# Reading a minibinder's interface with a prolyl isomerase

The target is a peptidyl-prolyl cis-trans isomerase from an unclassified Candidatus Micrarchaeota archaeon, possibly one domain of a longer protein. Such enzymes speed rotation about the peptide bond preceding proline.

Target sequence: MSDVVKVGNTVSVDYLGTLKDGTVFDTSIQAEAEKAALPERPTYEPLVFQVGSGQVIKGFDDAVIGMKVGDTKTVEIPSNQAYGEKRDDLLITVPLSQLEENNITAEVGLVLSTPNGLQGTILEVNQTDAKIDFNHPLAGQTLVFKITLKKIN

Starting binder, 65 residues: SRRQRRALFLARKVKEGTLTDEEIKEYIRFAREFPGAFTAEISNEFRALVLRVNAEKRGLKLVKQ

A model of the two together, with the target as the first chain:
């Protein structure tokens, strides 16, 4: 019988990830990353992960089950199987005085982090406060992946 | 690998809600090193957990990236 991807397998895949409007947000393929002008990576190689382990979003994990080496599959992953919806409780308002105490001049688009490394981006600045968005950048988005199974390890 | 097994251990603790501050730092570091922007560990549920932990330490402390 031909080997198909099952939960527990470690697999190697190439992928191209786009938003519904066609915007490329990520890929394992160097030529595609260059075409989309994505930030450069040190290396480009197939993604290796264990199926069903939670290393990747649920919709991607589910999508590879049943694939055979050489298969290419395009899937649309709704937000509830990806990064979820935008959450209002991840929009945090802080006083400008607090940022100034840490030598931070607030401006829209500035990326800040917590001491344990969680990143947020300033969305709005008024006279007294900054609103910081800690949502995942892809929250609320349907993600489209073109996935090619390269290897079942 | 030892690195992969550690990442899986931390991912389990995210689901259990039992991460220490040091484990949160480690998990975020592993997530940034994992190729692809679609890793499950940086979900909004995890982000909410992290912000709650930071609030318990008497306020949200922020630094430039």
């Amino acid at each position: 019988m031909s080997d198909v991807v099952k939960v527990g397998n470690t697999v190697s895949v190439d992928y191209l990830g786009t938003l519904k409007d066609g915007t490329v947000f990520d890929t394992s393929i160097q030529a595609e990353a260059e075409k989309a002008a994505l930030p450069e990576r040190p290396t480009y190689e197939p993604l290796v992960f264990q199926v069903g382990s939670g290393q990747v979003i649920k919709g991607f994990d589910d999508a590879v089950i049943g694939m055979k080496v050489g298969d290419t599959k395009t899937v649309e992953i709704p937000s509830n199987q990806a990064y979820g919806e935008k959450r209002d409780d991840l929009l945090i308002t802080v006083p400008l005085s607090q940022l100034e105490e840490n030598n931070i001049t607030a401006e829209v688009g500035l990326v800040l982090s917590t001491p344990n490394g969680l990143q947020g981006t300033i969305l709005e600045v008024n006279q007294t406060d900054a609103k910081i968005d800690f949502n995942h950048p892809l929250a609320g988005q349907t993600l489209v992946f073109k996935i090619t199974l390269k290897k079942i390890n | 690998s030892r690195r992969q097994r550690r990442a899986l251990f931390l991912a389990r603790k995210v689901k259990e809600g039992t991460l220490t501050d040091e484990e949160i730092k480690e998990y975020i570091r592993f997530a940034r090193e994992f190729p692809g922007a679609f890793t499950a560990e940086i979900s909004n549920e995890f982000r909410a957990l992290v912000l709650r932990v930071n609030a318990e330490k008497r306020g949200l402390k922020l630094v430039k990236q």

The target's site includes a pocket lined by Tyr15, Leu47, Val56, Ile57, Phe60, Tyr83 and Phe145, a surface around Leu90, Leu118 and Phe134, and the stretch from Val111 to Gln119. The binder has three helices and a C-terminal tail.

Nothing here is measured: every structure and outcome is computed. Each mutant is compared with the parent, meaning the best design so far.

## V63H

Does binding go down after V63H?

Prediction: No, it stays about level. Val63, in the binder's tail, pairs its backbone with that of target Ser113, and histidine does the same. A backbone contact probably cares little about the side chain. The parent stays.

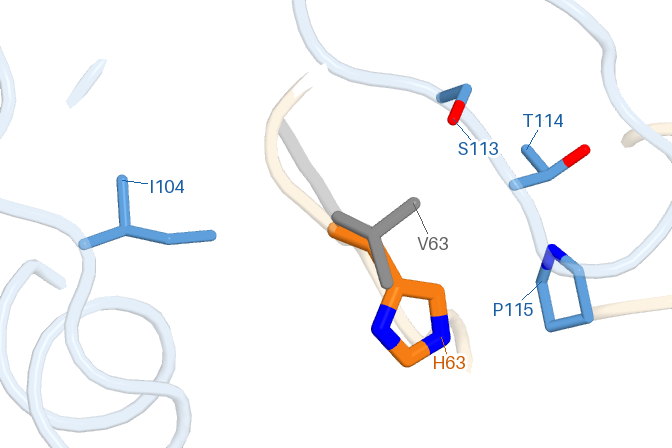
V63H beside target Ser113, Thr114 and Pro115, with the old side chain gray, the new one orange and target residues blue. These views use one predicted model apiece and draw its polar contacts as dashes; only those that persist from model to model count as bonds in the text.

## R47Q

What is the expected binding outcome of R47Q?

Prediction: Probably diminished binding. From the binder's third helix, Arg47 lies against target Leu90, Leu118, Asn135 and His136 and hydrogen-bonds to the backbones of Gln119 and Phe134. Shorter, uncharged glutamine may be unable to do both jobs, though the mutant cannot be placed reliably enough to tell.

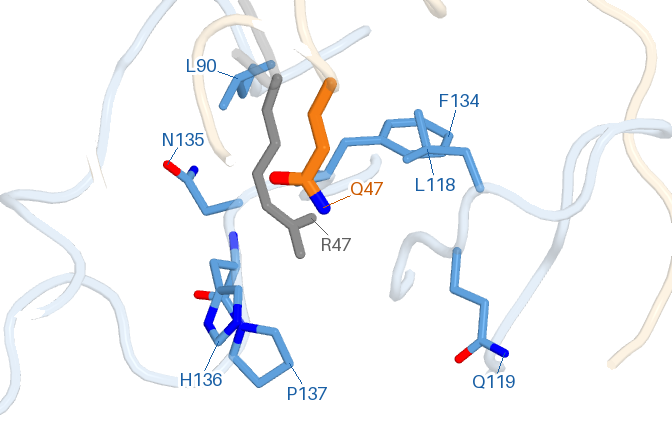
R47Q among target Leu90, Leu118, Gln119 and Phe134.

## T39W, I42L and L51W

How do T39W, I42L and L51W together affect the bound state?

Prediction: It is destabilised, and the pose becomes uncertain. In the parent, loop residue Thr39 makes a backbone hydrogen bond to target Tyr83. On the third helix, Ile42 grazes target His136, while Leu51 nestles among Leu90, Ile92, Leu118 and Phe134. Either tryptophan could be too bulky, but no single change can be blamed.

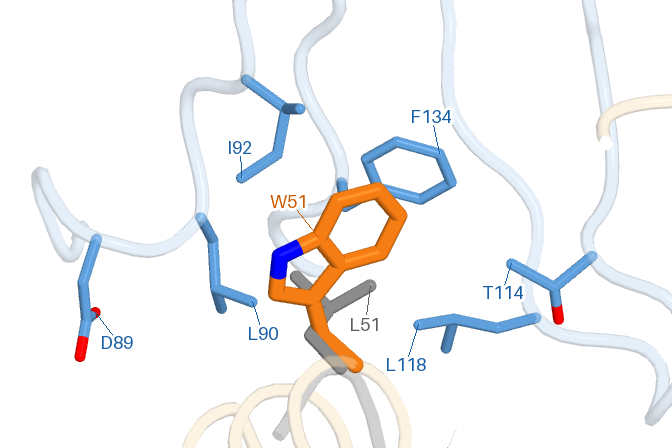
L51W with target Leu90, Ile92, Leu118 and Phe134.

## F38L

Does F38L sacrifice binding strength?

Prediction: No, strength is roughly preserved. Phe38 reaches into the target's pocket from the loop between the binder's second and third helices. Leucine keeps the contacts with target Tyr15, Leu47, Val56, Ile57, Phe60 and Phe145, plus the backbone hydrogen bonds to Ile57 and Tyr83, losing only the packing against Tyr83. In this pose, a nonpolar side chain apparently suffices without a ring. The parent stays.

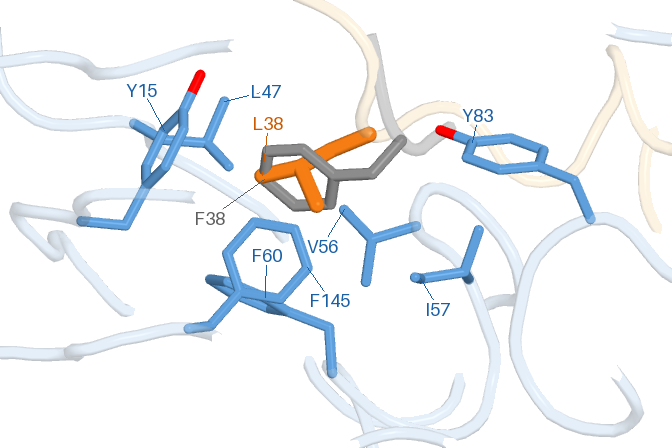
F38L among target Tyr15, Leu47, Ile57, Phe60 and Tyr83.

## R32N

Would the R32N mutant outcompete the parent for the target?

Prediction: No, plausibly it would lose. Arg32, on the binder's second helix, hydrogen-bonds to the backbone of target Gly117 and rests against Gln119. Asparagine makes no lasting contact, probably because it is too short to bridge the gap.

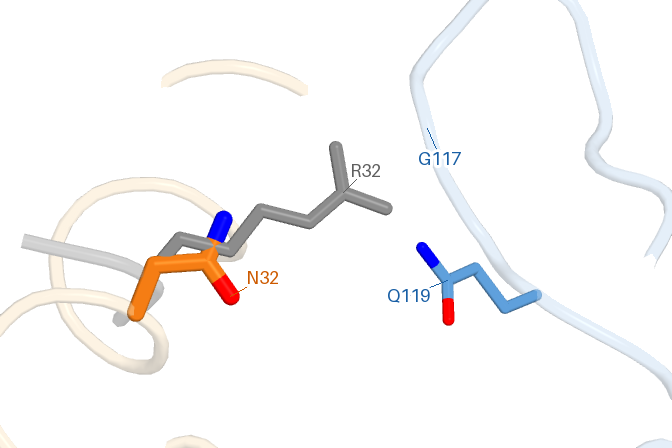
R32N near target Gly117 and Gln119.

## R47I

Does binding go down after R47I?

Prediction: Yes, it goes down. Isoleucine touches target Leu90, Leu118 and Phe134 but lacks arginine's hydrogen bonds. Farther off, binder Asn54 loses its hydrogen bond to target Asn116, and binder Leu60 leaves target Ile92. Together with R47Q, this suggests the position needs both a long hydrocarbon stem and a hydrogen-bonding tip.

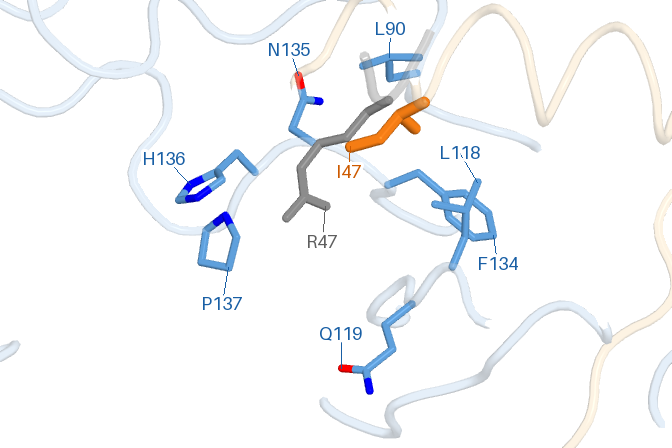
R47I with target Leu90, Leu118, Phe134 and His136.

## D21E, I24V and I28L

What is the expected binding outcome of D21E, I24V and I28L together?

Prediction: Probably diminished binding, with no dependable pose. All three lie on the binder's second helix. In the parent, Asp21 brushes target Asn116, Ile24 rests on it, and Ile28 covers Gly117 and Leu118. The changes are chemically mild, so exact shape may matter here, but their effects cannot be separated.

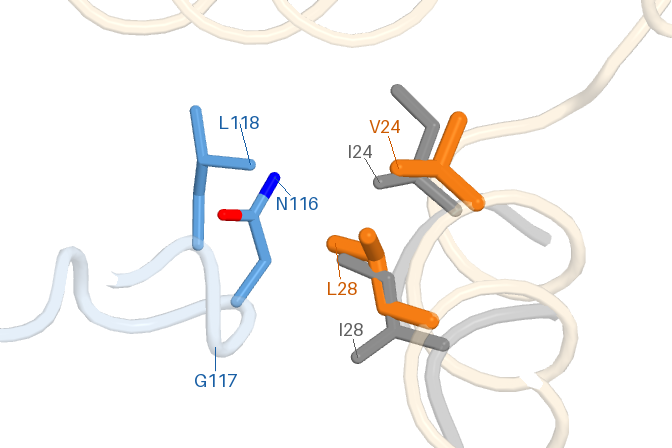
I24V and I28L facing target Asn116, Gly117 and Leu118.

## F38Q

How does F38Q affect the bound state?

Prediction: It is destabilised. Glutamine keeps the backbone hydrogen bond to target Tyr83 but gives up the pocket packing and the backbone pairing with Ile57. In the binder's tail, Leu60 and Lys61 also lose packing contacts. Since leucine is tolerated here, the likely problem is polarity: an amide finds few partners among hydrophobic walls.

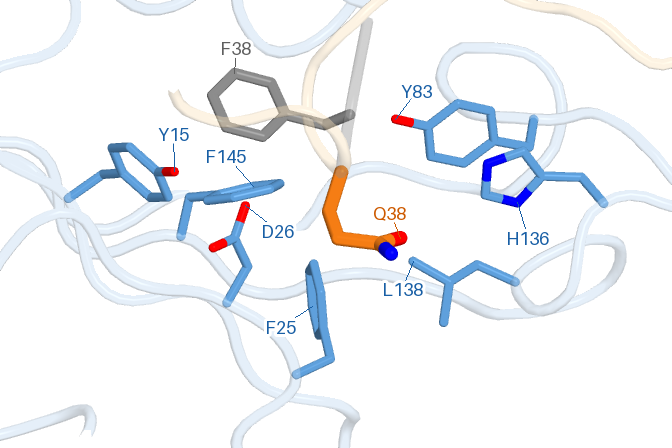
F38Q with target Tyr15, Asp26, Tyr83 and Phe145.

## T39V

Does T39V sacrifice binding strength?

Prediction: Yes, a great deal, and the mutant has no trustworthy pose. Binder Thr39 bonds to target Tyr83 through its backbone, which valine could also do, so the contacts do not explain the loss. Perhaps the threonine hydroxyl helps shape the loop as it enters the third helix.

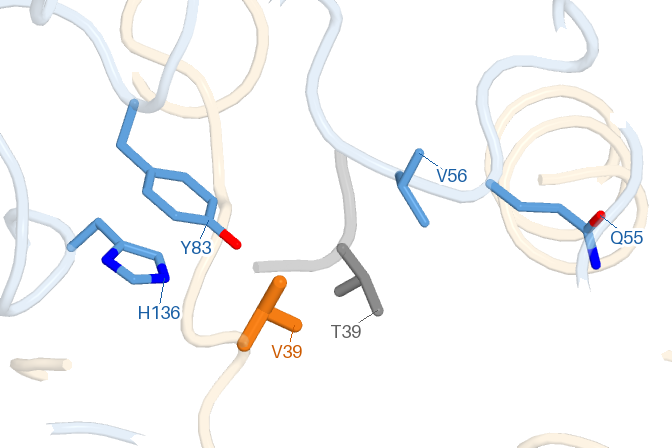
T39V overlaid on the parent's pose, near target Val56, Tyr83 and His136.

## N44E

Would the N44E mutant outcompete the parent?

Prediction: No, plausibly it would lose by a wide margin. Asn44, on the binder's third helix, hydrogen-bonds to target Asn135 and the backbones of Glu85 and His136, while touching Arg87 and Leu90. Glutamate is longer, charged and unable to donate side-chain hydrogen bonds, so it may not fit this network. The mutant's pose is too uncertain to confirm that.

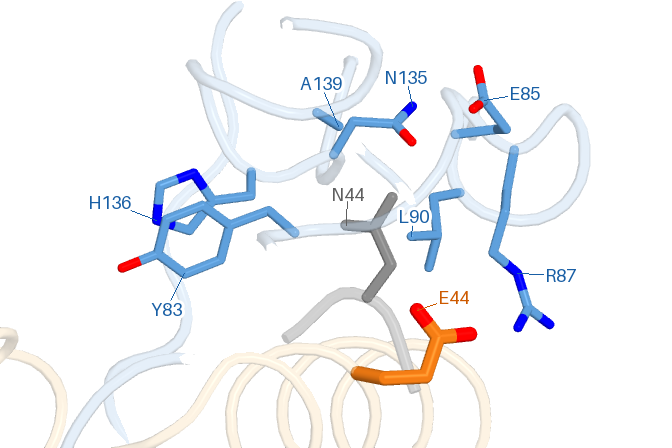
N44E overlaid on the parent's pose, among target Glu85, Arg87, Asn135 and His136.

## L62I

Does binding go down after L62I?

Prediction: Yes, it goes down. Leu62 tucks the binder's tail against target Val94, Leu99, Leu112 and Thr114, whereas isoleucine meets Ile104 and Leu110 instead. Some contacts appear elsewhere, but binder Arg47 and Asn54 lose hydrogen bonds to target Gln119 and Asn116. Branching close to the backbone may seat the tail differently, despite the similar hydrophobicity.

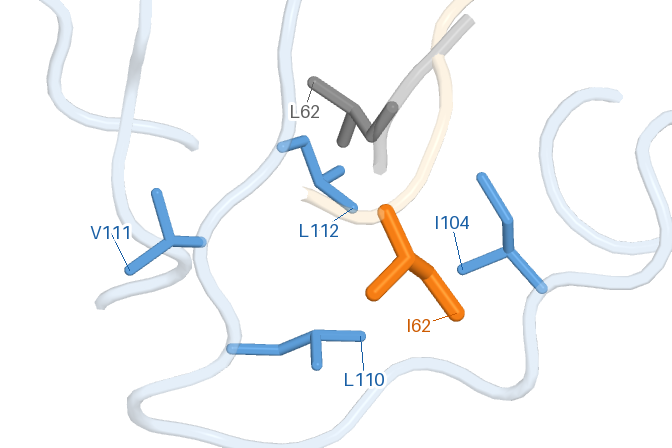
L62I near target Ile104, Leu110 and Leu112, with the parent overlaid on the mutant's pose.

## Q4H, L8K and F38Y

What is the expected binding outcome of Q4H, L8K and F38Y together?

Prediction: Probably diminished binding. On the binder's first helix, position 4 stays marginal, while Lys8 trades leucine's packing on target Ser53 and Gln55 for a hydrogen bond to Gln50. Binder Tyr38 retains only target Leu47 from phenylalanine's pocket contacts. Its hydroxyl may suit the pocket poorly, although the other changes could contribute.

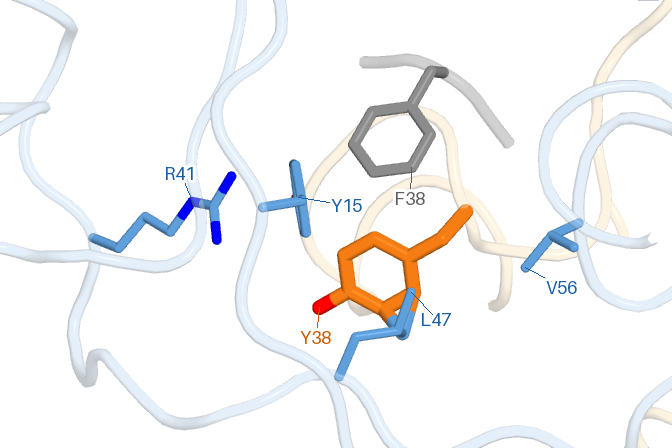
F38Y near target Tyr15, Leu47 and Val56, with the parent overlaid on the mutant's pose.

## I28A, L62K and K64G

How do I28A, L62K and K64G together affect the bound state?

Prediction: It is destabilised, and no clear pose emerges. Alanine shortens the binder side chain covering target Gly117 and Leu118, lysine brings charge to Leu62's hydrophobic seat, and glycine adds flexibility where Lys64 only skims the target. Any of these could be responsible.

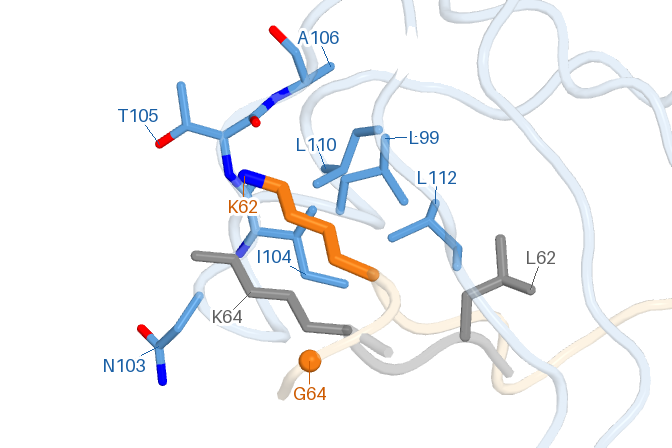
L62K and K64G overlaid on the parent's pose, near target Leu99, Ile104 and Leu112.

## Q4P

Does Q4P sacrifice binding strength?

Prediction: No, strength improves greatly. Gln4, early in the binder's first helix, only grazes target Gln55, and proline has no persistent contact. The pose shifts, however: binder Phe34 and Pro35 settle against target Gly54 and Gln55, and binder Gly36 pairs its backbone with Gly54. Binder Arg32 and Asn44 lose hydrogen bonds to target Gly117 and Asn135, respectively.

The benefit seems indirect, and proline's own contacts do not explain it. This mutant becomes the parent.

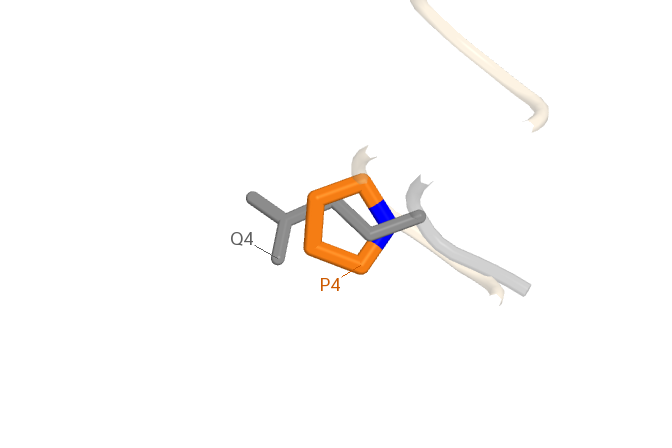
Q4P, with the preceding design overlaid on the mutant's pose and no target residue near enough to draw.

## A37L

Would the A37L mutant outcompete the parent?

Prediction: No, plausibly it would lose. Ala37, in the binder's pocket-facing loop, just reaches target Gly54, and leucine merely brushes Gly54 and Gln55. Meanwhile, binder Phe34 and Pro35 lose their packing on that stretch. With the loop in this arrangement, the extra bulk seems to disturb its neighbours without finding a seat.

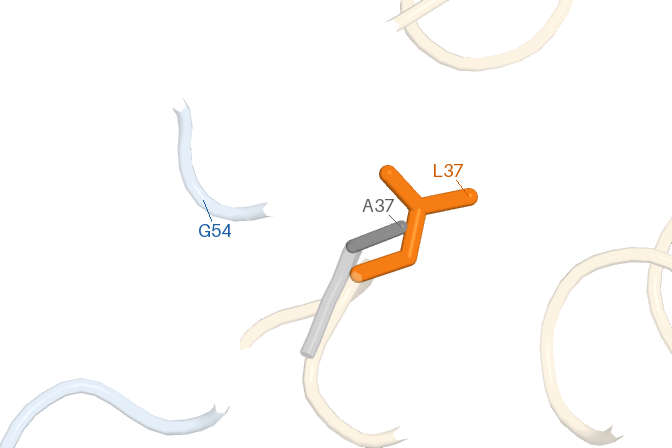
A37L beside target Gly54, with the parent overlaid on the mutant's pose.

## P4Q, G36L and A37L

Does binding go down after P4Q, G36L and A37L together?

Prediction: No, it goes up instead, and the pose shifts again. Binder Gly36 pairs with the backbones of target Gly54 and Val56 in the parent. Leu36 instead enters the pocket, touching Tyr15, Leu47, Ile57, Phe60 and Phe145 and pairing with Ile57's backbone, much as Phe38 does in the starting design.

Binder Leu37 now rests on target Leu47. The restored Gln4 hydrogen-bonds to target Glu45 and the backbones of Pro46 and Val48. No change earns the credit alone, but the contrast with A37L by itself suggests that they depend on one another. All three carry forward into the new parent.

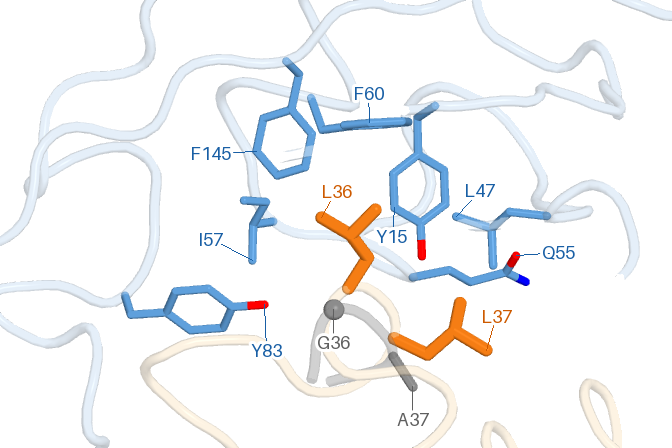
G36L and A37L with target Tyr15, Leu47, Ile57 and Phe60, the preceding design overlaid on the mutant's pose.

## F38L

What is the expected binding outcome of F38L in this parent?

Prediction: Probably much diminished binding. Binder Phe38 now only grazes target Tyr83, and leucine lightly touches Ile57 and Tyr83. Elsewhere, binder Arg47 and Asn54 lose hydrogen bonds to target Asn135 and Asn116, and binder Leu60 leaves target Ile92.

The slight local contacts do not explain so large a loss. The ring may support the rearranged loop, a role it need not have in the starting pose, where the same change is tolerated.

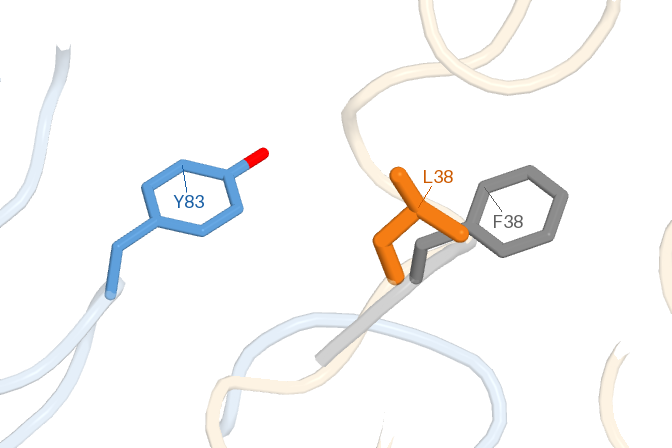
F38L beside target Tyr83.

## The resulting design

The best design is the P4Q, G36L and A37L mutant. With Gln4 restored, it differs from the start only by G36L and A37L. It is predicted to bind far better, with a confidently modelled interface.

Its sequence: SRRQRRALFLARKVKEGTLTDEEIKEYIRFAREFPLLFTAEISNEFRALVLRVNAEKRGLKLVKQ

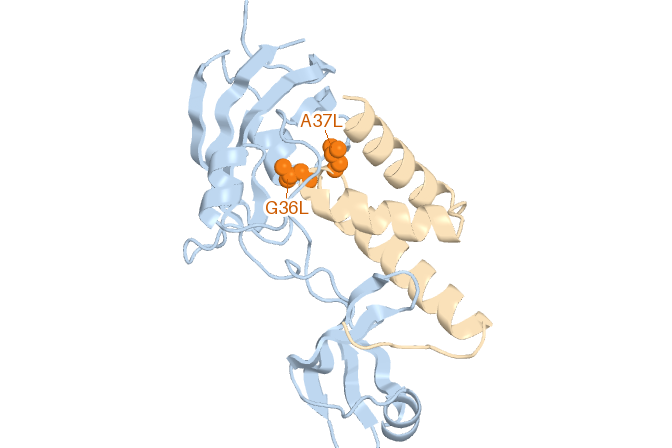
The whole final complex, with the target pale blue, the binder pale orange and side chains that differ from the start as orange spheres.

## What this target wants

The predictions favor a nonpolar side chain in the target's pocket, with its backbone paired to Ile57. Binder Leu36 supplies this, accompanied by Leu37, while Gln4 bonds to the target around Glu45. Phe38 is favored even after it leaves the pocket.

On the binder's third helix, the models prefer Arg47, whose length and polar tip suit the surface around target Leu118 and Phe134. They also favor keeping Thr39 and Asn44. Binder Ile28 and Leu51 add hydrophobic packing, though neither is tested alone. Arg32 helps in the starting pose but is absent from the final interface. In the tail, Leu62 is preferred against target Leu112 and Thr114, while position 63 works through its backbone and accepts histidine.

The predictions argue against a polar pocket occupant and, in the binder, against shortening Arg47, valine at 39, glutamate at 44, isoleucine at 62, and Leu37 without its accompanying changes. They also favor rechecking a tolerated change whenever the pose moves.